Scientist: The target is a TetR-like C-terminal domain-containing protein from Clostridium sp.: MDYTFIEKLKDAIRHCKIPLDTTSSEIEAHYCISFAISGCIGVIQKWLEDDMKTSPKNMAEITVKLL

The starting nanobody, numbered sequentially, is: DVQLVESGGGLVQAGGSLRLSCAASGFTFNTVLDYWGRQAPGKGREWVSGILGNTGYTAYASSVKGRFTISRDNAKNTLYLQMNNLKPEDTALYYCVKLVLKVDYSSGTFYLEDYWGQGTQVTVSS

Predicted structure:
Amino acid sequence: MDYTFIEKLKDAIRHCKIPLDTTSSEIEAHYCISFAISGCIGVIQKWLEDDMKTSPKNMAEITVKLL
Amino acid sequence: DVQLVESGGGLVQAGGSLRLSCAASGFTFNTVLDYWGRQAPGKGREWVSGILGNTGYTAYASSVKGRFTISRDNAKNTLYLQMNNLKPEDTALYYCVKLVLKVDYSSGTFYLEDYWGQGTQVTVSS
């Protein structure tokens, strides 16, 4: 396992905005958080199921496009 | 605000067994991944085994498959690594890592934060 994927994923997710402006609801934020957690888990699980064949750089790029 | 403390390392003869524990304290909500890594003297870090947050899916490095078993007790907030049929090449500092999804409410962004234990030494003599 290449720790580079984790670092790239940490950088990538900082570009994902939650709609927490003055009109956003607290409920909406909770669903966004639940979605983001499940998405990260799903992407990592698929990668592990594929024996980590996709490079960490490509995994990070894919993750950015999905988020 | 998460602290990880490893235990269970020590000196063991080849073919022996050890069980490592990683006790987590603090807020452990939104865990994405828990994993064990190791670092042998003069070598880089090597990923050993991981277990995913809510699904519990487990994965292993090829060098440890069939010998090591990762598990987690959510009630005790503790991650385990059962190491059987230990070999001299398993000698390393073993550390646990918890990857957590967090929210920065001031900026409205997600971020991932990893928390690291100090490590526990495993030494396997021939």
């Amino acid at each position: 396992m290449d720790y580079t994927f984790i670092e790239k994923l940490k950088d990538a997710i900082r570009h994902c905005k939650i709609p927490l402006d003055t009109t956003s609801s607290e409920i909406e934020a909770h669903y966004c958080i639940s979605f983001a957690i499940s998405g990260c888990i799903g992407v990592i699980q698929k990668w592990l199921e594929d024996d980590m064949k996709t490079s960490p750089k490509n995994m990070a790029e894919i993750t950015v496009k999905l988020l | 605000d998460v602290q990880l403390v490893e235990s269970g390392g020590g000196l063991v003869q080849a073919g022996g067994s050890l069980r490592l524990s990683c006790a987590a304290s603090g807020f452990t909500f939104n865990t994405v991944l828990d994993y064990w890594g190791r670092q042998a003297p003069g070598k880089g870090r090597e990923w050993v085994s991981g277990i995913l947050g809510n699904t519990g899916y487990t994965a292993y490095a090829s060098s440890v498959k069939g010998r090591f078993t990762i598990s987690r007790d959510n009630a005790k907030n503790t991650l385990y690594l059962q190491m059987n049929n230990l070999k001299p090449e398993d000698t390393a500092l073993y550390y646990c890592v918890k990857l957590v999804l967090k929210v920065d409410y001031s900026s409205g962004t997600f971020y991932l934060e990893d928390y690291w234990g100090q490590g526990t030494q495993v030494t396997v003599s021939s």

Colleague: Every structure and effect described here is computed, not measured.

Scientist: If the starting nanobody acquires Y57N/D114E, which way does binding move?

Colleague: Downward, by prediction, so it stays the parent sequence. In CDR2, Y57 lies against the target's Q45, L48 and E49, whereas asparagine reaches only Q45. In CDR3, E114 keeps the salt bridge to target K10, so the lost ring seems the likelier cause.

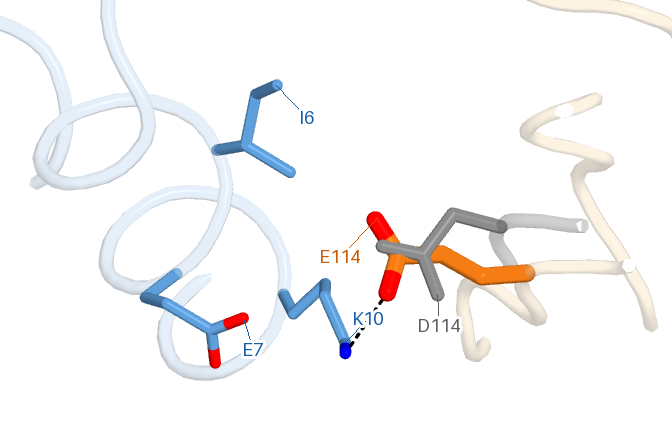
D114E near target I6, E7 and K10, with the old side chain gray, the new one orange and target residues blue. Here and below, any dashes link polar atoms that lie close in one sampled model; the discussion ignores those that don't recur across predictions.

Scientist: I only have budget for improvements. Does G53L/Y105M/F110Q qualify?

Colleague: It doesn't; predicted binding is flat, and only gains are carried forward. L53 finds no lasting partner, and M105 merely grazes target L20, which tyrosine rested on. Q110 gives up most of phenylalanine's hydrophobic contacts but keeps the backbone hydrogen bond to target C16 and adds one to R14, perhaps compensating.

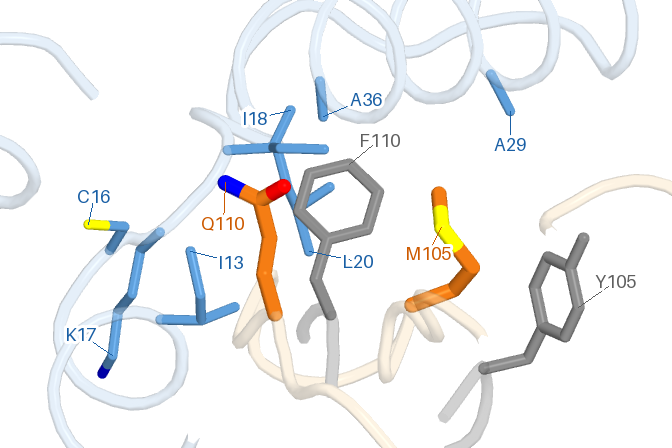
F110Q and Y105M with target I13, C16, I18 and L20.

Scientist: Is T55L/L101K a stronger or weaker binder than the parent sequence?

Colleague: Far weaker in the prediction, with no reliable pose. T55 had hydrogen-bonded to target Q45, which leucine's side chain cannot do. L101 sat among target I13, A36 and I37, where burying a charge is probably costly.

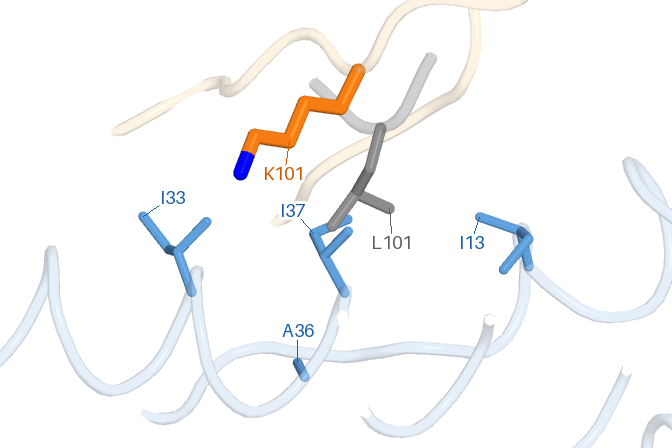
L101K with target I13, I33, A36 and I37.

Scientist: Is the binder worse after G53P/G108A/F110L?

Colleague: No, it is predicted to bind better and becomes the parent sequence. P53 only brushes target Q45, and A108 keeps the backbone bond to target I18. L110 trades the ring's broad contacts for target I18 and C40, still bonding to C16. The pose shifts, bringing CDR1's V32 to target I44 and Q45. No single substitution can take the credit.

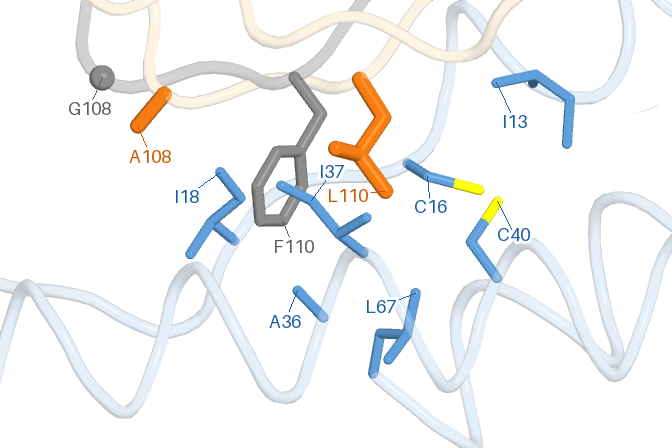
F110L and G108A with target C16, I18 and C40.

Scientist: Suppose the parent sequence acquires T55I/D114Y. Where does binding go?

Colleague: Downward, most likely. T55 now hydrogen-bonds to target E49, which isoleucine hardly touches. Y114 still leans on target K10 but cannot form the salt bridge. Either lost polar pairing could explain the decline.

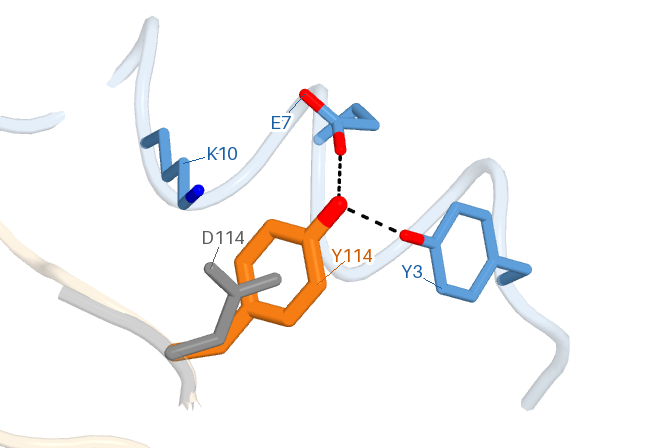
D114Y with target Y3, E7 and K10.

Scientist: Does T109Q/L110Y/L112D earn a place in my budget?

Colleague: No, predicted binding falls sharply and the pose moves. Q109 loses contact with target K17, and Y110 loses the backbone bond to target C16. D112 pairs with target R14 but abandons L9, K10 and I13. A salt bridge is probably poor payment for that hydrophobic cover.

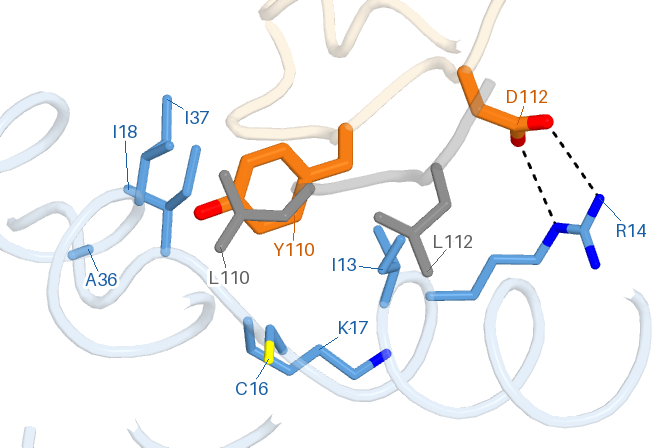
L110Y and L112D with target I13, R14, C16 and I18.

Scientist: Is L33I/L52V stronger or weaker than the parent sequence?

Colleague: Stronger, as modelled, so both carry forward. Position 33 moves from target F5 to L48, while the smaller V52 keeps Q45 and releases L48 and E49. The binder's T31 gains a backbone hydrogen bond to Q45, and its Y35 reaches F5. These compact, branched residues may let CDR1 settle closer.

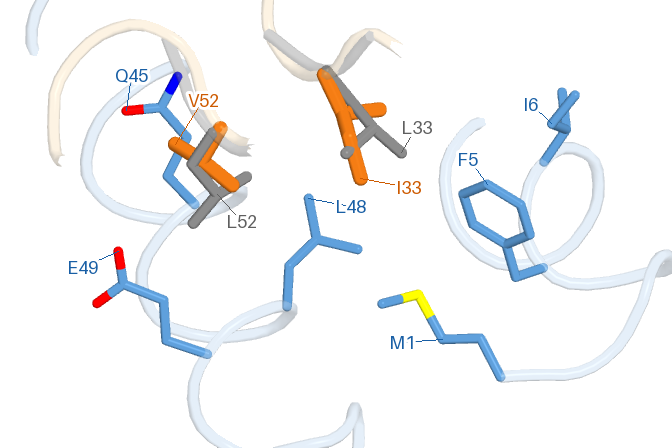
L52V and L33I with target F5, Q45, L48 and E49.

Scientist: Does N54V/V97I leave us with a worse binder?

Colleague: Yes, it is predicted to bind worse. N54 hydrogen-bonds to target Q45, whereas valine rests on I41. The pose shifts, and the binder's T31 and V32 lose their bonds to Q45 too. Position 97 contributes little contact either way, so I suspect the disrupted polar network.

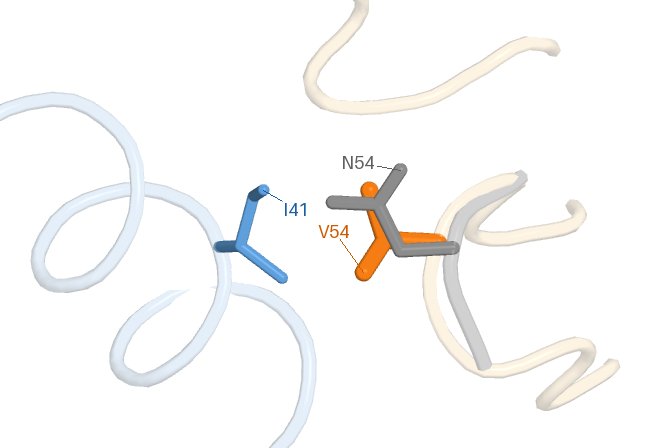
N54V with target I41, the old binder overlaid on the new pose.

Scientist: With V32F/I33Y/V52L added, which direction does binding take?

Colleague: Downward, the prediction says. F32 spreads onto target I13 and I41, Y33 adds F5 and L9, and L52 regains L48 and E49. But the backbone bonds from positions 31 and 32 to target Q45 vanish, as does binder N30's packing. Extra bulk probably displaces CDR1.

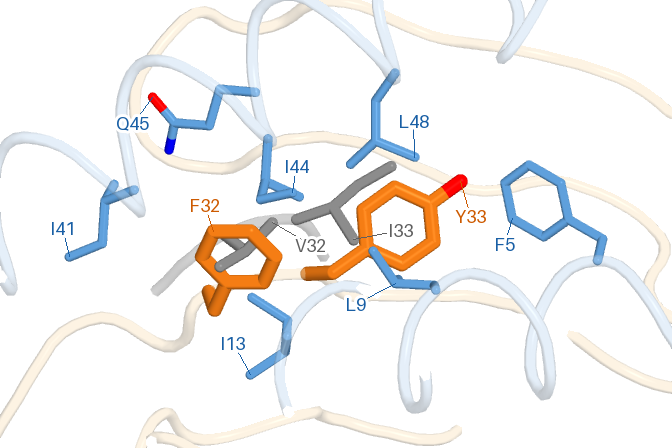
V32F and I33Y with target F5, I13, I44, Q45 and L48.

Scientist: Is A59Q/A108G worth paying for?

Colleague: It is; predicted binding rises, giving a new parent sequence. A59 scarcely touches the target, while glutamine is long enough to hydrogen-bond to the backbone of target L48. The binder's Y57 also gains a bond to target E49's backbone. Restoring G108 keeps the bond to target I18, so Q59 is the likelier contributor.

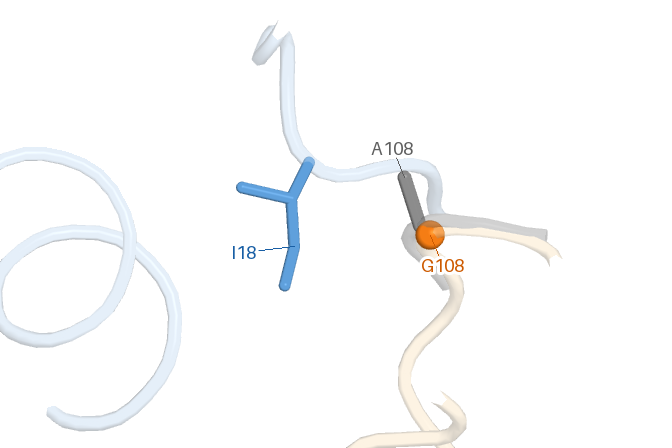
A108G with target I18.

Scientist: Does Y35E/L110S come out stronger or weaker?

Colleague: Much weaker, by prediction, and no dependable pose emerges. Y35 had covered target D2, F5 and I6, and glutamate may clash with D2's charge. Serine is probably too small and polar to replace L110 against target C16, I18, A36 and C40.

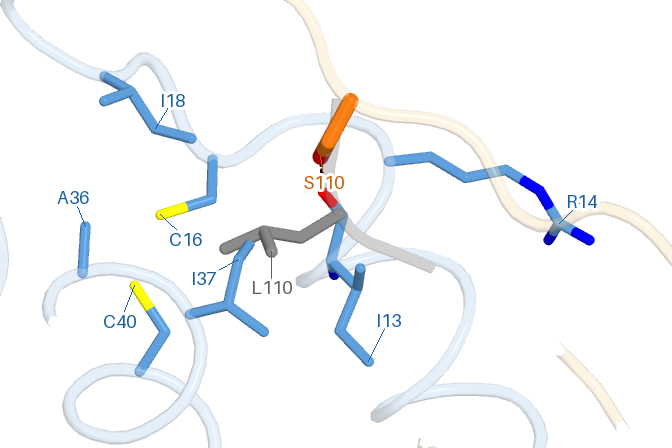
L110S with target C16, I18, A36 and C40.

Scientist: Is I33M/T55S/Q59A worse than the parent sequence?

Colleague: Yes, modelled binding is worse. M33 holds target L48 but loses F5, which I33 now touches. S55 preserves the hydrogen bond to target E49. A59 cannot bond to L48's backbone, and Y57's bond to E49's backbone disappears too. That points toward positions 33 and 59.

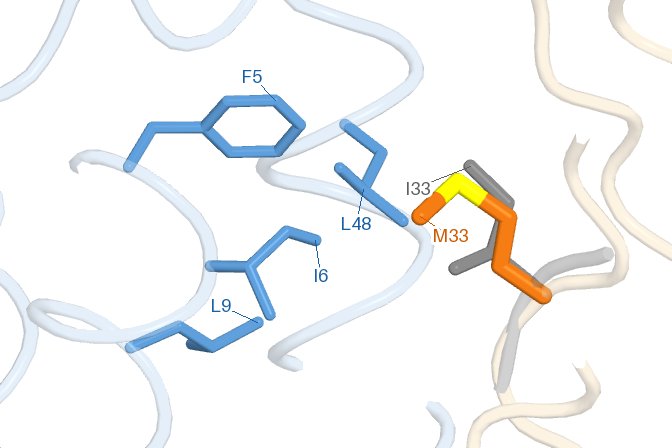
I33M with target F5, I6, L9 and L48.

Scientist: And if it acquires Y35N/T55S, where does binding head?

Colleague: Probably nowhere; the prediction stays flat, so neither is kept. S55 again bonds to target E49, suggesting a hydroxyl suffices. N35 only skims target F5, giving up D2 and I6. The contacts don't explain that tolerance, but it suggests losing this ring did not alone cause the collapse in the Y35E/L110S round.

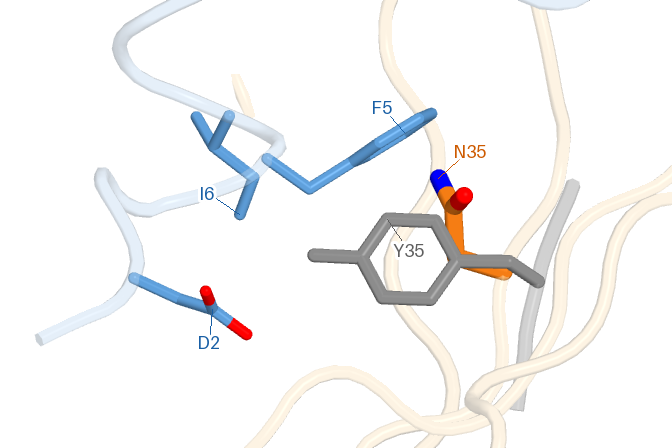
Y35N with target D2, F5 and I6.

Scientist: Would L110E/L112Q qualify for my budget?

Colleague: It wouldn't; computed binding drops steeply. E110 loses the backbone bond to target C16 and the contact with A36, while Q112 loses target L9. Glutamine was tolerated at 110 in an earlier round, so charge in this hydrophobic patch, or reduced packing at 112, may matter more than polarity at 110 alone.

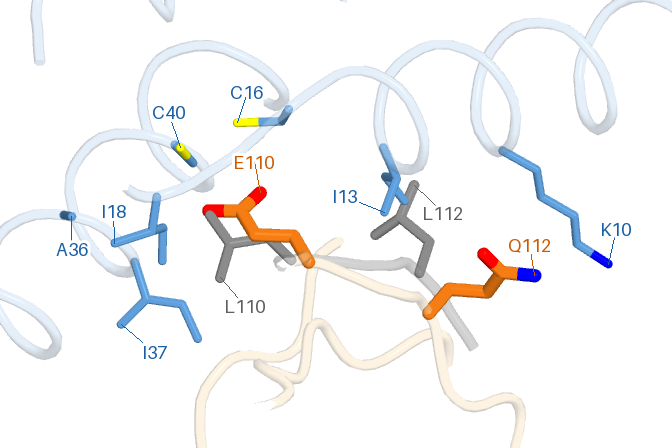
L110E and L112Q with target I13, C16, I18 and C40.

Scientist: Stronger or weaker with V52Y/Q59Y?

Colleague: Far weaker, as predicted. Y52 keeps target Q45 but loses L48, and Y59 forfeits the bond to L48's backbone. The binder's T31 and N54 also lose their bonds to Q45. Two rings probably crowd this part of the helix.

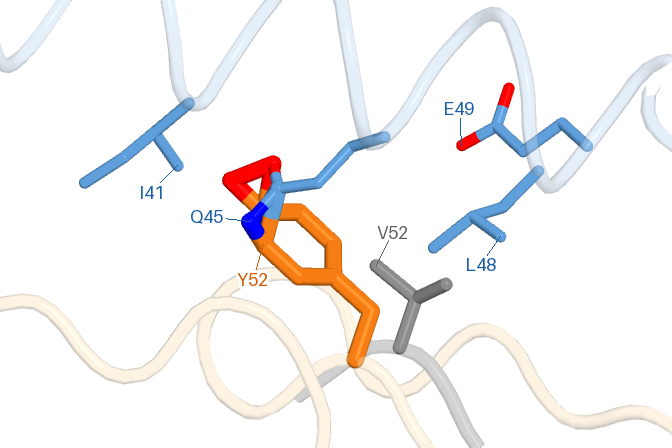
V52Y with target I41, Q45, L48 and E49.

Scientist: Is the binder worse off after L99R/S107K?

Colleague: Yes, it is expected to bind far worse. In CDR3, L99 rests on target I6. Arginine hydrogen-bonds to that residue's backbone but brings positive charge close to target K10, a plausible source of repulsion. Position 107 goes from grazing target K17 to having no stable contact.

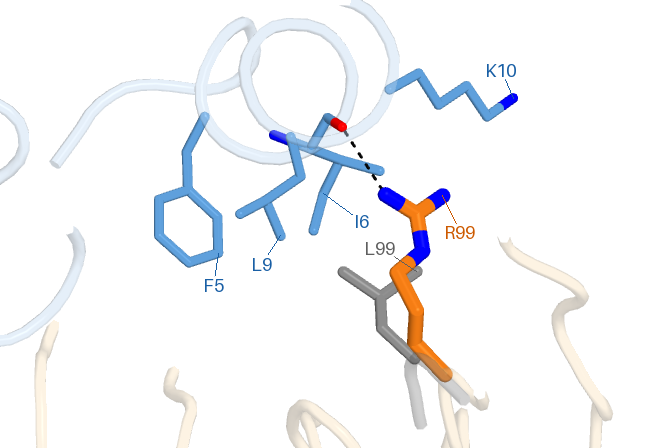
L99R with target F5, I6, L9 and K10.

Scientist: Which design is best overall?

Colleague: The one carrying L33I/L52V/G53P/A59Q/F110L, predicted to bind far better than the start: DVQLVESGGGLVQAGGSLRLSCAASGFTFNTVIDYWGRQAPGKGREWVSGIVPNTGYTQYASSVKGRFTISRDNAKNTLYLQMNNLKPEDTALYYCVKLVLKVDYSSGTLYLEDYWGQGTQVTVSS

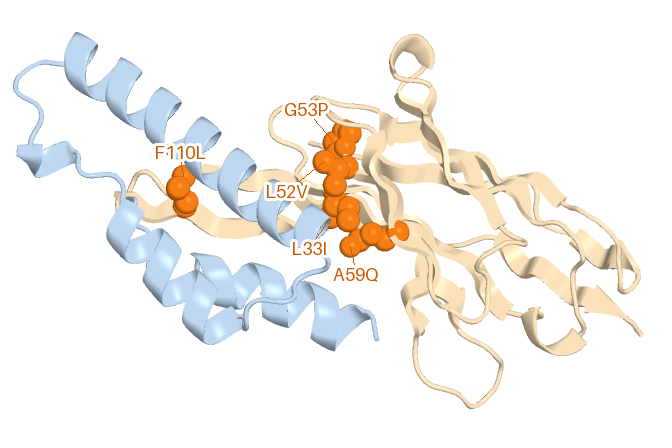
The final complex, with the target pale blue, the binder pale orange and side chains differing from the start as orange spheres.

Scientist: So what does this target want from a binder?

Colleague: The predictions favor leucines at binder positions 99, 101, 110 and 112, covering target I6, L9, I13, I18, I37 and C40. Backbone bonds from 108 and 110 hold the target's C16–I18 loop, and an acid at 114 pairs with its K10.

Around target I44 to E49, they favor compact, branched side chains at binder positions 32, 33 and 52, with hydrogen bonds from the CDR1 backbone, N54, a hydroxyl at 55, Y57 and Q59. They disfavor charges replacing those CDR3 leucines, rings at 32, 33, 52 or 59, and hydrophobic replacements at 54 or 55. Since substitutions came in groups, these preferences remain inferences.